Researcher: The target is a ubiquitin-like protein from Glarea lozoyensis: MSDNEMSPEEEKPKIDNTILIRLKNQSAQESTFKIKPTTLFEKIINAYAKMHGKKVDTFRFFFDGHRLQATDTPKSLEMADGDLVDVFLEQTGGGC

The starting binder is an antibody Fv: VH: EVQLLESGGGLVQPGGSLRLSCAASGFTFSDYAMAWVRQAPGKGLEWVSLLNDEEALTYYADSVKGRFTISRDNSKNTLFLQMNRLRVEDTAVYFCVRGHPEYYSVIDLWGRGTLVTVSS VL: DIQMTQSPSTLSASVGDRVTMTCRASQTFDIIVAWYQQKPGKAPKLLIYQNSNLASGIPSRFSGSGSGTEFTLTISSLQPDDVATYYCQQGSYTITFGLGTKVEIK

Folding the sequences together gives this model.
Amino acid sequence: MSDNEMSPEEEKPKIDNTILIRLKNQSAQESTFKIKPTTLFEKIINAYAKMHGKKVDTFRFFFDGHRLQATDTPKSLEMADGDLVDVFLEQTGGGC
Amino acid sequence: EVQLLESGGGLVQPGGSLRLSCAASGFTFSDYAMAWVRQAPGKGLEWVSLLNDEEALTYYADSVKGRFTISRDNSKNTLFLQMNRLRVEDTAVYFCVRGHPEYYSVIDLWGRGTLVTVSS
Amino acid sequence: DIQMTQSPSTLSASVGDRVTMTCRASQTFDIIVAWYQQKPGKAPKLLIYQNSNLASGIPSRFSGSGSGTEFTLTISSLQPDDVATYYCQQGSYTITFGLGTKVEIK
């Protein structure tokens, strides 16, 4: 076929390169975050803190029993669509 | 003038669908988390859904999860709520609302509301 | 779910009175609260956020206080324009509103 998909009205389906990540806190409340596999987890951490009216360092996030860092990505953690991240308060007393 | 203007409300039978729209003007729409809050006739306020970005944090109340979908088109300054499998309990005035830039759940701007009536 | 209990459900007072109303969360401390004013037939308006911060354009007779699970909205000198229903709202762990306190002039 000589059609090389060069038409201006190309209707090739766009691949949605995002996954849904479920964030569940200790009260079993869930939020959903739609994110590209290459996006830093920092984006999730910041948005979650703002949603809850808290400072960015208020929460810790766990996937597969491991604490997530702001520099992690869904790709580096090998996350799949619908994966669950557990969210806990960072209450360590006077630590901040 | 800073404002939010909802549309798309109306009368629908149980099990039906509606799509609400909210036109935003007078501010940089893409900088803000946006949400829907509803108020049943003669009742208090109930948070429905929140969206901070086109591809970012989304929240749904348990009562609407799986049935409602929030979305936005930043190029058109428009927020949407797709409501499927509607129930009589979804009857309410639906407000389009803007979140505070630092605290998304704090509402610093409200639309006028659009009435959704779910009745057989 | 965190339930927000507002009291009283209705408050009648005279112009010039100091009025207070409360909002109590059902089970967690360190709740962060916002307060809204709604007049009949109108959309709500933000009064107070982050427990005690006065929103832009709101008269200084409104103030918020509290921490933990109990929060208070105070109107230092009630004005006729303050007749409304007042809602508290928390968004720290879920997003929920109280049922409101209706303020009337007697």

How does it sit?

Modeller: All structures and binding effects here are computed, not measured. Numbering is sequential along each chain; H: and L: mark the binder's heavy and light chains, and target residues have no prefix.

In CDR-H2, H:A56 and H:T58 form backbone hydrogen bonds with strand residues K34 and T32. H:L57, H:Y59 and H:Y104 gather around M51 on the target's helix. L:D30 makes a salt bridge with K54, and the backbones of L:S92 and L:Y93 bond to H52 and N25.

Researcher: Is predicted binding lost with H:D53T and L:I95R?

Modeller: Yes, it declines sharply. H:D53 only grazes K43, as L:I95 does M51, and the variant has no reliable pose. Arginine may be unwelcome beside nonpolar M51, but either substitution could be responsible.

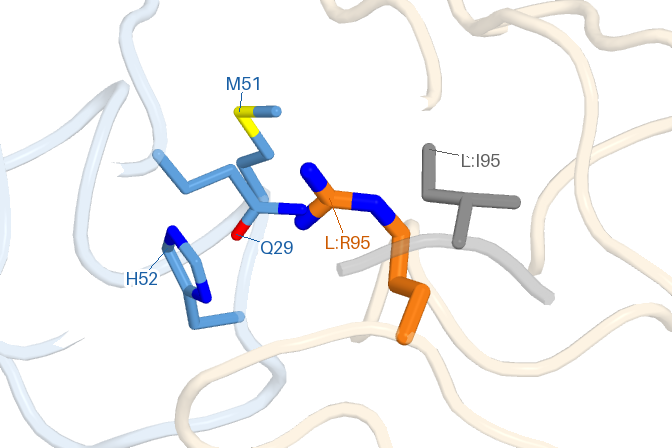
L:I95R near Q29, M51 and H52, with the old side chain gray, the new one orange and target residues blue. Throughout, dashed lines are the polar contacts of just the one model drawn; the text goes by what most predictions agree on, which may be fewer bonds.

Researcher: Should H:A56K with L:S92N be considered a gain-of-binding variant?

Modeller: No, it is predicted to lose binding heavily. The original residues bond through their backbones to K34 and H52, while the variant cannot be placed with confidence. Lysine near K34 and K43 might suffer charge repulsion.

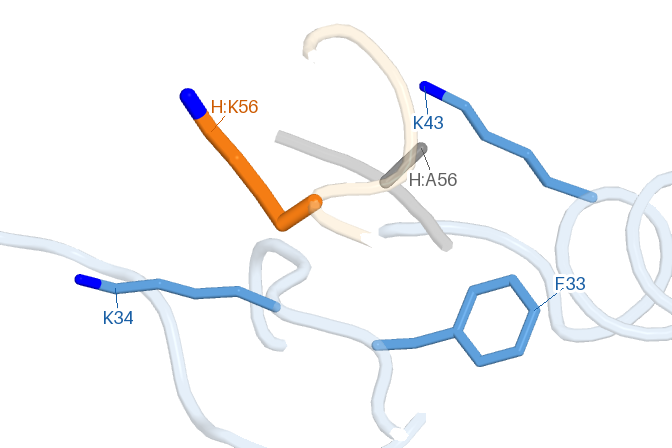
H:A56K with target residues F33, K34 and K43.

Researcher: Do H:A56E and H:Y59M leave binding unchanged?

Modeller: Yes, predicted binding is about the same, so the starting design stays. H:E56 gives up the K34 backbone bond but forms a salt bridge with K43. H:M59 keeps the tyrosine's contact with M51 and adds F33. The gains and losses may cancel.

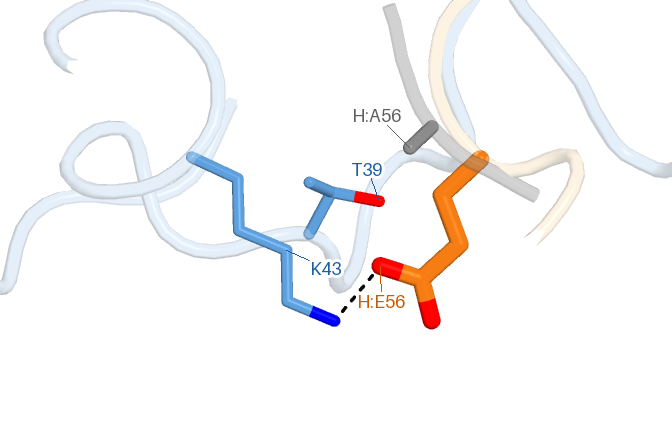
H:A56E near T39 and K43, with the old binder laid onto the new pose.

Researcher: Do H:L57F and H:Y104R sacrifice binding strength?

Modeller: Yes, much of the predicted strength goes. H:L57 rests against F33 and M51, and H:Y104 against A47, K50 and M51; afterwards no dependable pose emerges. This largely nonpolar patch may tolerate extra bulk or charge poorly.

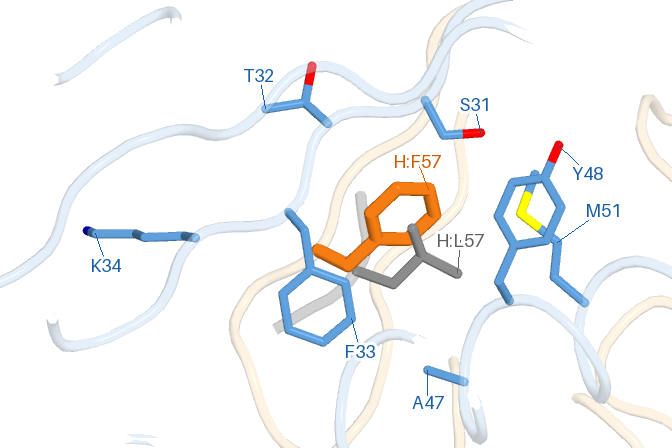
H:L57F laid onto the earlier pose, among S31, T32, F33, K34, A47, Y48 and M51.

Researcher: What do L:I32P and L:S92N do to binding?

Modeller: They weaken predicted binding. L:I32 lies against K54 and L:S92 bonds to H52, but the new contacts are uncertain. Proline could distort CDR-L1. L:S92N also appears in an earlier losing trial, though never alone.

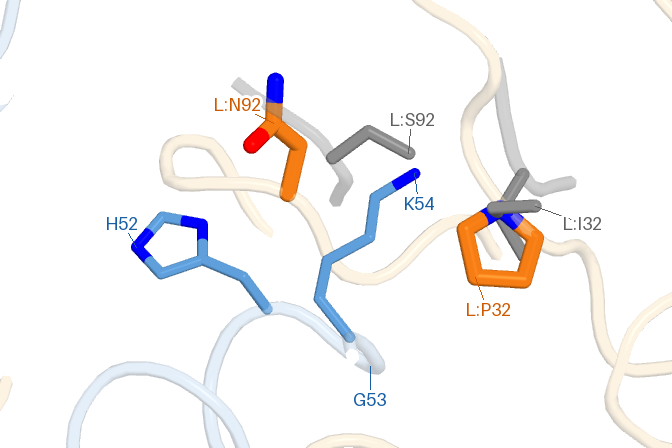
L:S92N and L:I32P beside H52, G53 and K54.

Researcher: Is binding lost with L:I32L and L:I95L?

Modeller: No, a large gain is predicted, making this the best design so far. Where isoleucine grazed M51, L:L95 packs against it and adds a backbone hydrogen bond to Q29. L:L32 loosens the contact with K54, L:Y93 gains a bond to Q26, and L:S92 loses its bond to H52. Leucine branches farther from the backbone, which may fit M51 better, though the credit belongs to the pair.

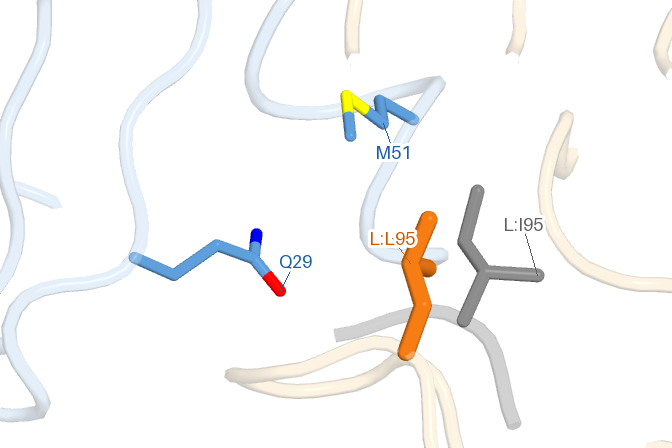
L:I95L with Q29 and M51.

Researcher: Should adding H:T58K and L:Y93K count as a gain of binding?

Modeller: No, modelled binding falls steeply, with no trustworthy pose. Beforehand, H:T58 pairs with the T32 backbone and L:Y93 lies against N25, Q26, S27 and L89. Added positive charge may suit this lysine-rich face poorly.

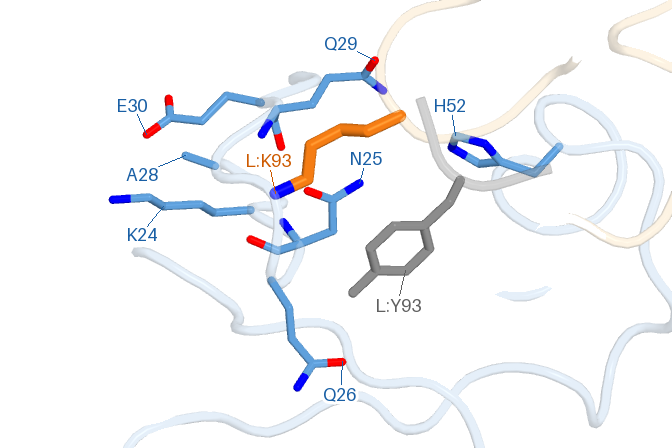
L:Y93K laid onto the earlier pose, near K24, N25, Q26, A28, Q29, E30 and H52.

Researcher: Do H:Y104F and L:Y93G leave binding unchanged?

Modeller: No, predicted binding goes far down. H:F104 keeps the tyrosine's helix contacts, but L:G93 loses the contacts around N25 and merely brushes M51 and H52. The pose shifts, and L:L95 lets go of Q29 and M51. That suggests flexible glycine is the costlier substitution.

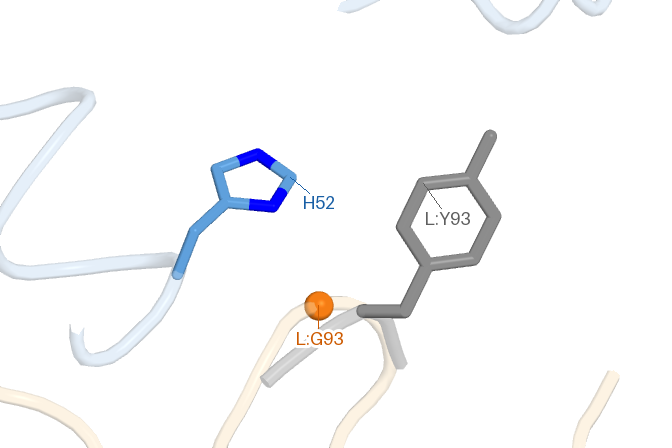
L:Y93G near H52, with the old binder laid onto the new pose.

Researcher: Do H:A56I and H:E102D sacrifice binding strength?

Modeller: No, predicted strength improves, and both join the best design so far. H:I56 keeps alanine's K34 backbone bond and F33 contact while also reaching I35 and K43. H:D102, like the glutamate, hardly meets K50. Fuller packing between strand and helix is the likely explanation, though the trial doesn't isolate it.

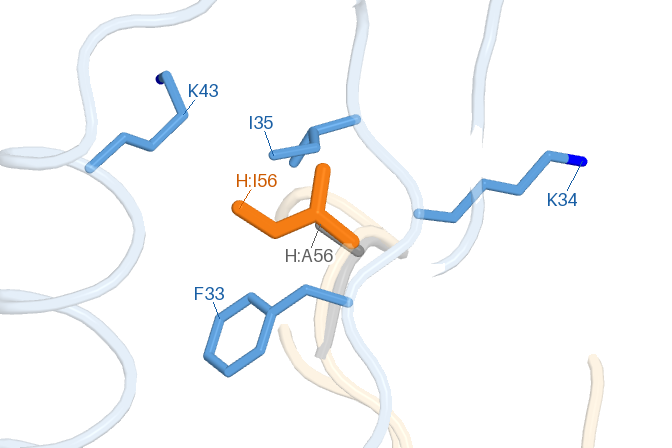
H:A56I among F33, K34, I35 and K43.

Researcher: What do H:I56W and L:T94L do to binding?

Modeller: They greatly weaken predicted binding. H:W56 trades I35 for A47, and L:L94 settles against S27 and Q29, which threonine only skimmed. H:P101 gains a bond to K50, but the salt bridges from H:E54 to K43 and L:D30 to K54 disappear, as does H:Y59's contact with M51. The larger side chains may displace their neighbours.

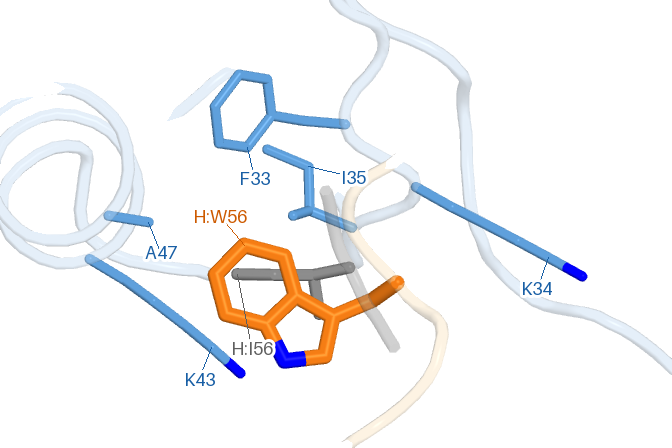
H:I56W with F33, K34, I35, K43 and A47.

Researcher: Is binding lost with H:Y104I and H:S105T?

Modeller: Yes, computed binding declines. H:I104 still touches K50 and M51 but loses A47 and the K50 backbone bond. H:T105 packs against M51 and still bonds to it, though no longer backbone to backbone. Other contacts come and go. An aromatic ring probably spans this helix better than a short, branched side chain.

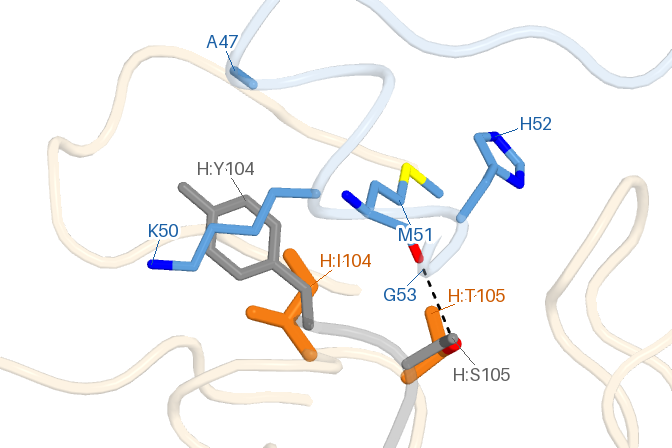
H:Y104I and H:S105T beside A47, K50, M51, H52 and G53.

Researcher: Should H:L57H with L:S92L be considered a gain-of-binding variant?

Modeller: No, a large loss is predicted. The pose moves: H:H57 meets P13 instead of F33, A47 and M51, and L:L92 grazes K34 instead of H52, K54 and F59. Polar histidine may be a poor match for leucine's nonpolar site, although L:S92L could contribute.

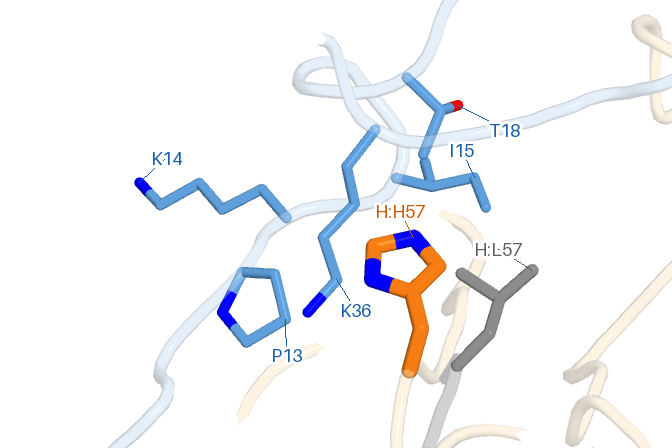
H:L57H near P13, K14, I15, T18 and K36, with the old binder laid onto the new pose.

Researcher: Do L:Y93E and L:T94V leave binding unchanged?

Modeller: Yes, roughly unchanged in the prediction, and neither is kept. L:E93 loses the ring's broad packing, including F59 and L89, but retains the N25 backbone bond and hydrogen bonds to S27. L:V94 sits more snugly against Q29 than threonine did. These contacts may compensate, so tyrosine is replaceable in this pairing.

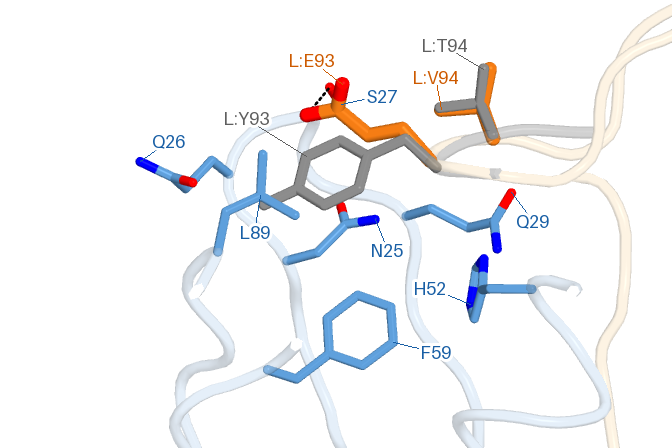
L:Y93E and L:T94V with N25, Q26, S27, Q29, H52, F59 and L89.

Researcher: Do H:Y59T and H:D102W sacrifice binding strength?

Modeller: Yes, modelled strength drops sharply. H:Y59 leans on Q29 and M51, whereas H:T59 makes no lasting contact. H:W102 only brushes K50, as aspartate did. Threonine may be too short, consistent with the longer methionine reaching M51 and being tolerated earlier.

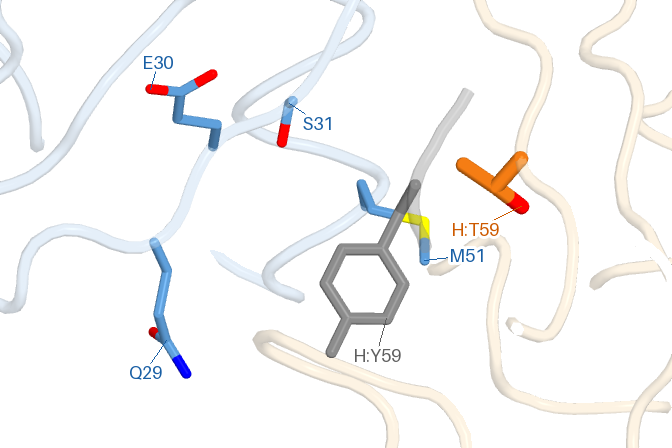
H:Y59T near Q29, E30, S31 and M51.

Researcher: What do H:T58F and L:G91T do to binding?

Modeller: They strengthen predicted binding, and both are carried forward. H:F58 preserves the T32 backbone bond and adds packing against K34, whose long hydrocarbon stem can suit a ring. L:T91 loses glycine's bond to H52 and touches the target only lightly. Elsewhere, H:P101 bonds to K50 and L:L32 closes onto G53 and K54, while H:S105 and L:Y93 lose some contacts. Neither substitution can claim the gain alone.

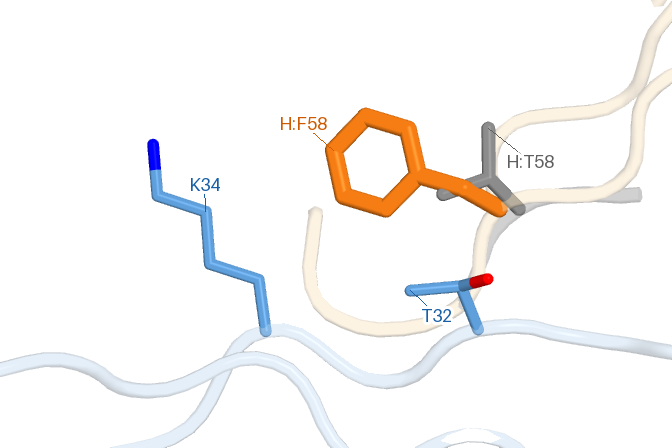
H:T58F with T32 and K34.

Researcher: Is binding lost with H:E54D and L:Q27I?

Modeller: No, predicted binding is preserved, and the best design so far stands. The shorter H:D54 touches K43 without glutamate's salt bridge, and neither L:Q27 nor L:I27 has a steady contact. The contacts don't explain why losing that bridge costs so little.

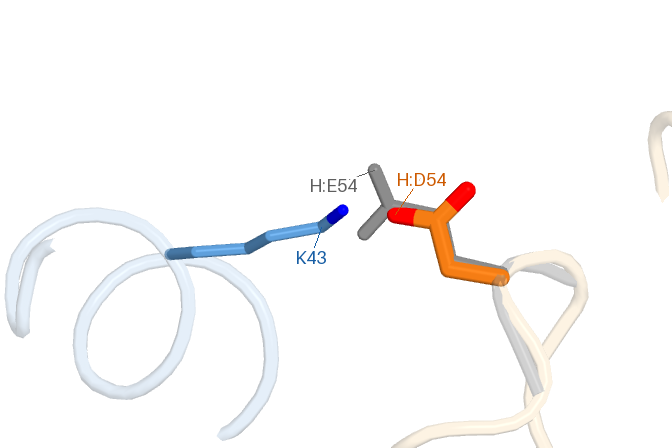
H:E54D beside K43.

Researcher: Which design is best overall?

Modeller: The one carrying H:A56I, H:T58F, H:E102D, L:I32L, L:G91T and L:I95L. It is predicted to bind far better than the start, with a confidently modelled interface. Its sequence is: VH: EVQLLESGGGLVQPGGSLRLSCAASGFTFSDYAMAWVRQAPGKGLEWVSLLNDEEILFYYADSVKGRFTISRDNSKNTLFLQMNRLRVEDTAVYFCVRGHPDYYSVIDLWGRGTLVTVSS VL: DIQMTQSPSTLSASVGDRVTMTCRASQTFDILVAWYQQKPGKAPKLLIYQNSNLASGIPSRFSGSGSGTEFTLTISSLQPDDVATYYCQQTSYTLTFGLGTKVEIK

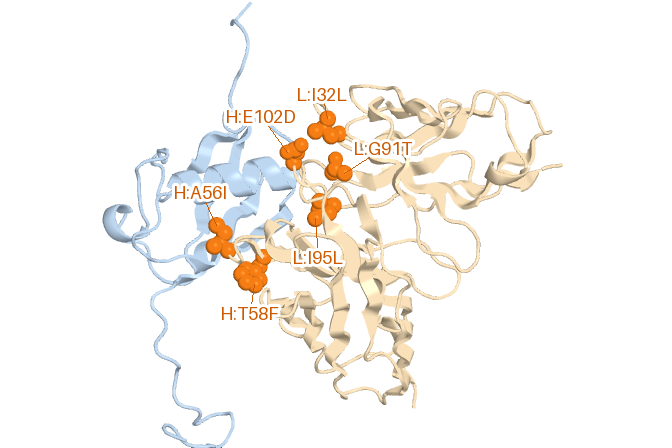
The final complex, with the target pale blue, the binder pale orange and side chains that differ from the start as orange spheres.

Researcher: What does this target want from a binder?

Modeller: The predictions favor backbone pairing with T32 and K34, backed by nonpolar packing around F33, A47 and M51. Because the substitutions come in pairs, individual preferences are inferences. In the heavy chain, they point to medium aliphatic side chains at H:56 and H:57, rings at H:58 and H:104, and enough length at H:59 to reach M51.

In the light chain, they favor leucines at L:32 and L:95, with an acid retained at L:30 facing K54. L:93 holds N25 through its backbone and accepts tyrosine, or glutamate alongside L:V94.

The predictions argue against adding lysine or arginine at this interface, oversizing H:56, putting a ring at H:57, shortening H:59 or H:104 to a small branched residue, and stripping L:93 to glycine.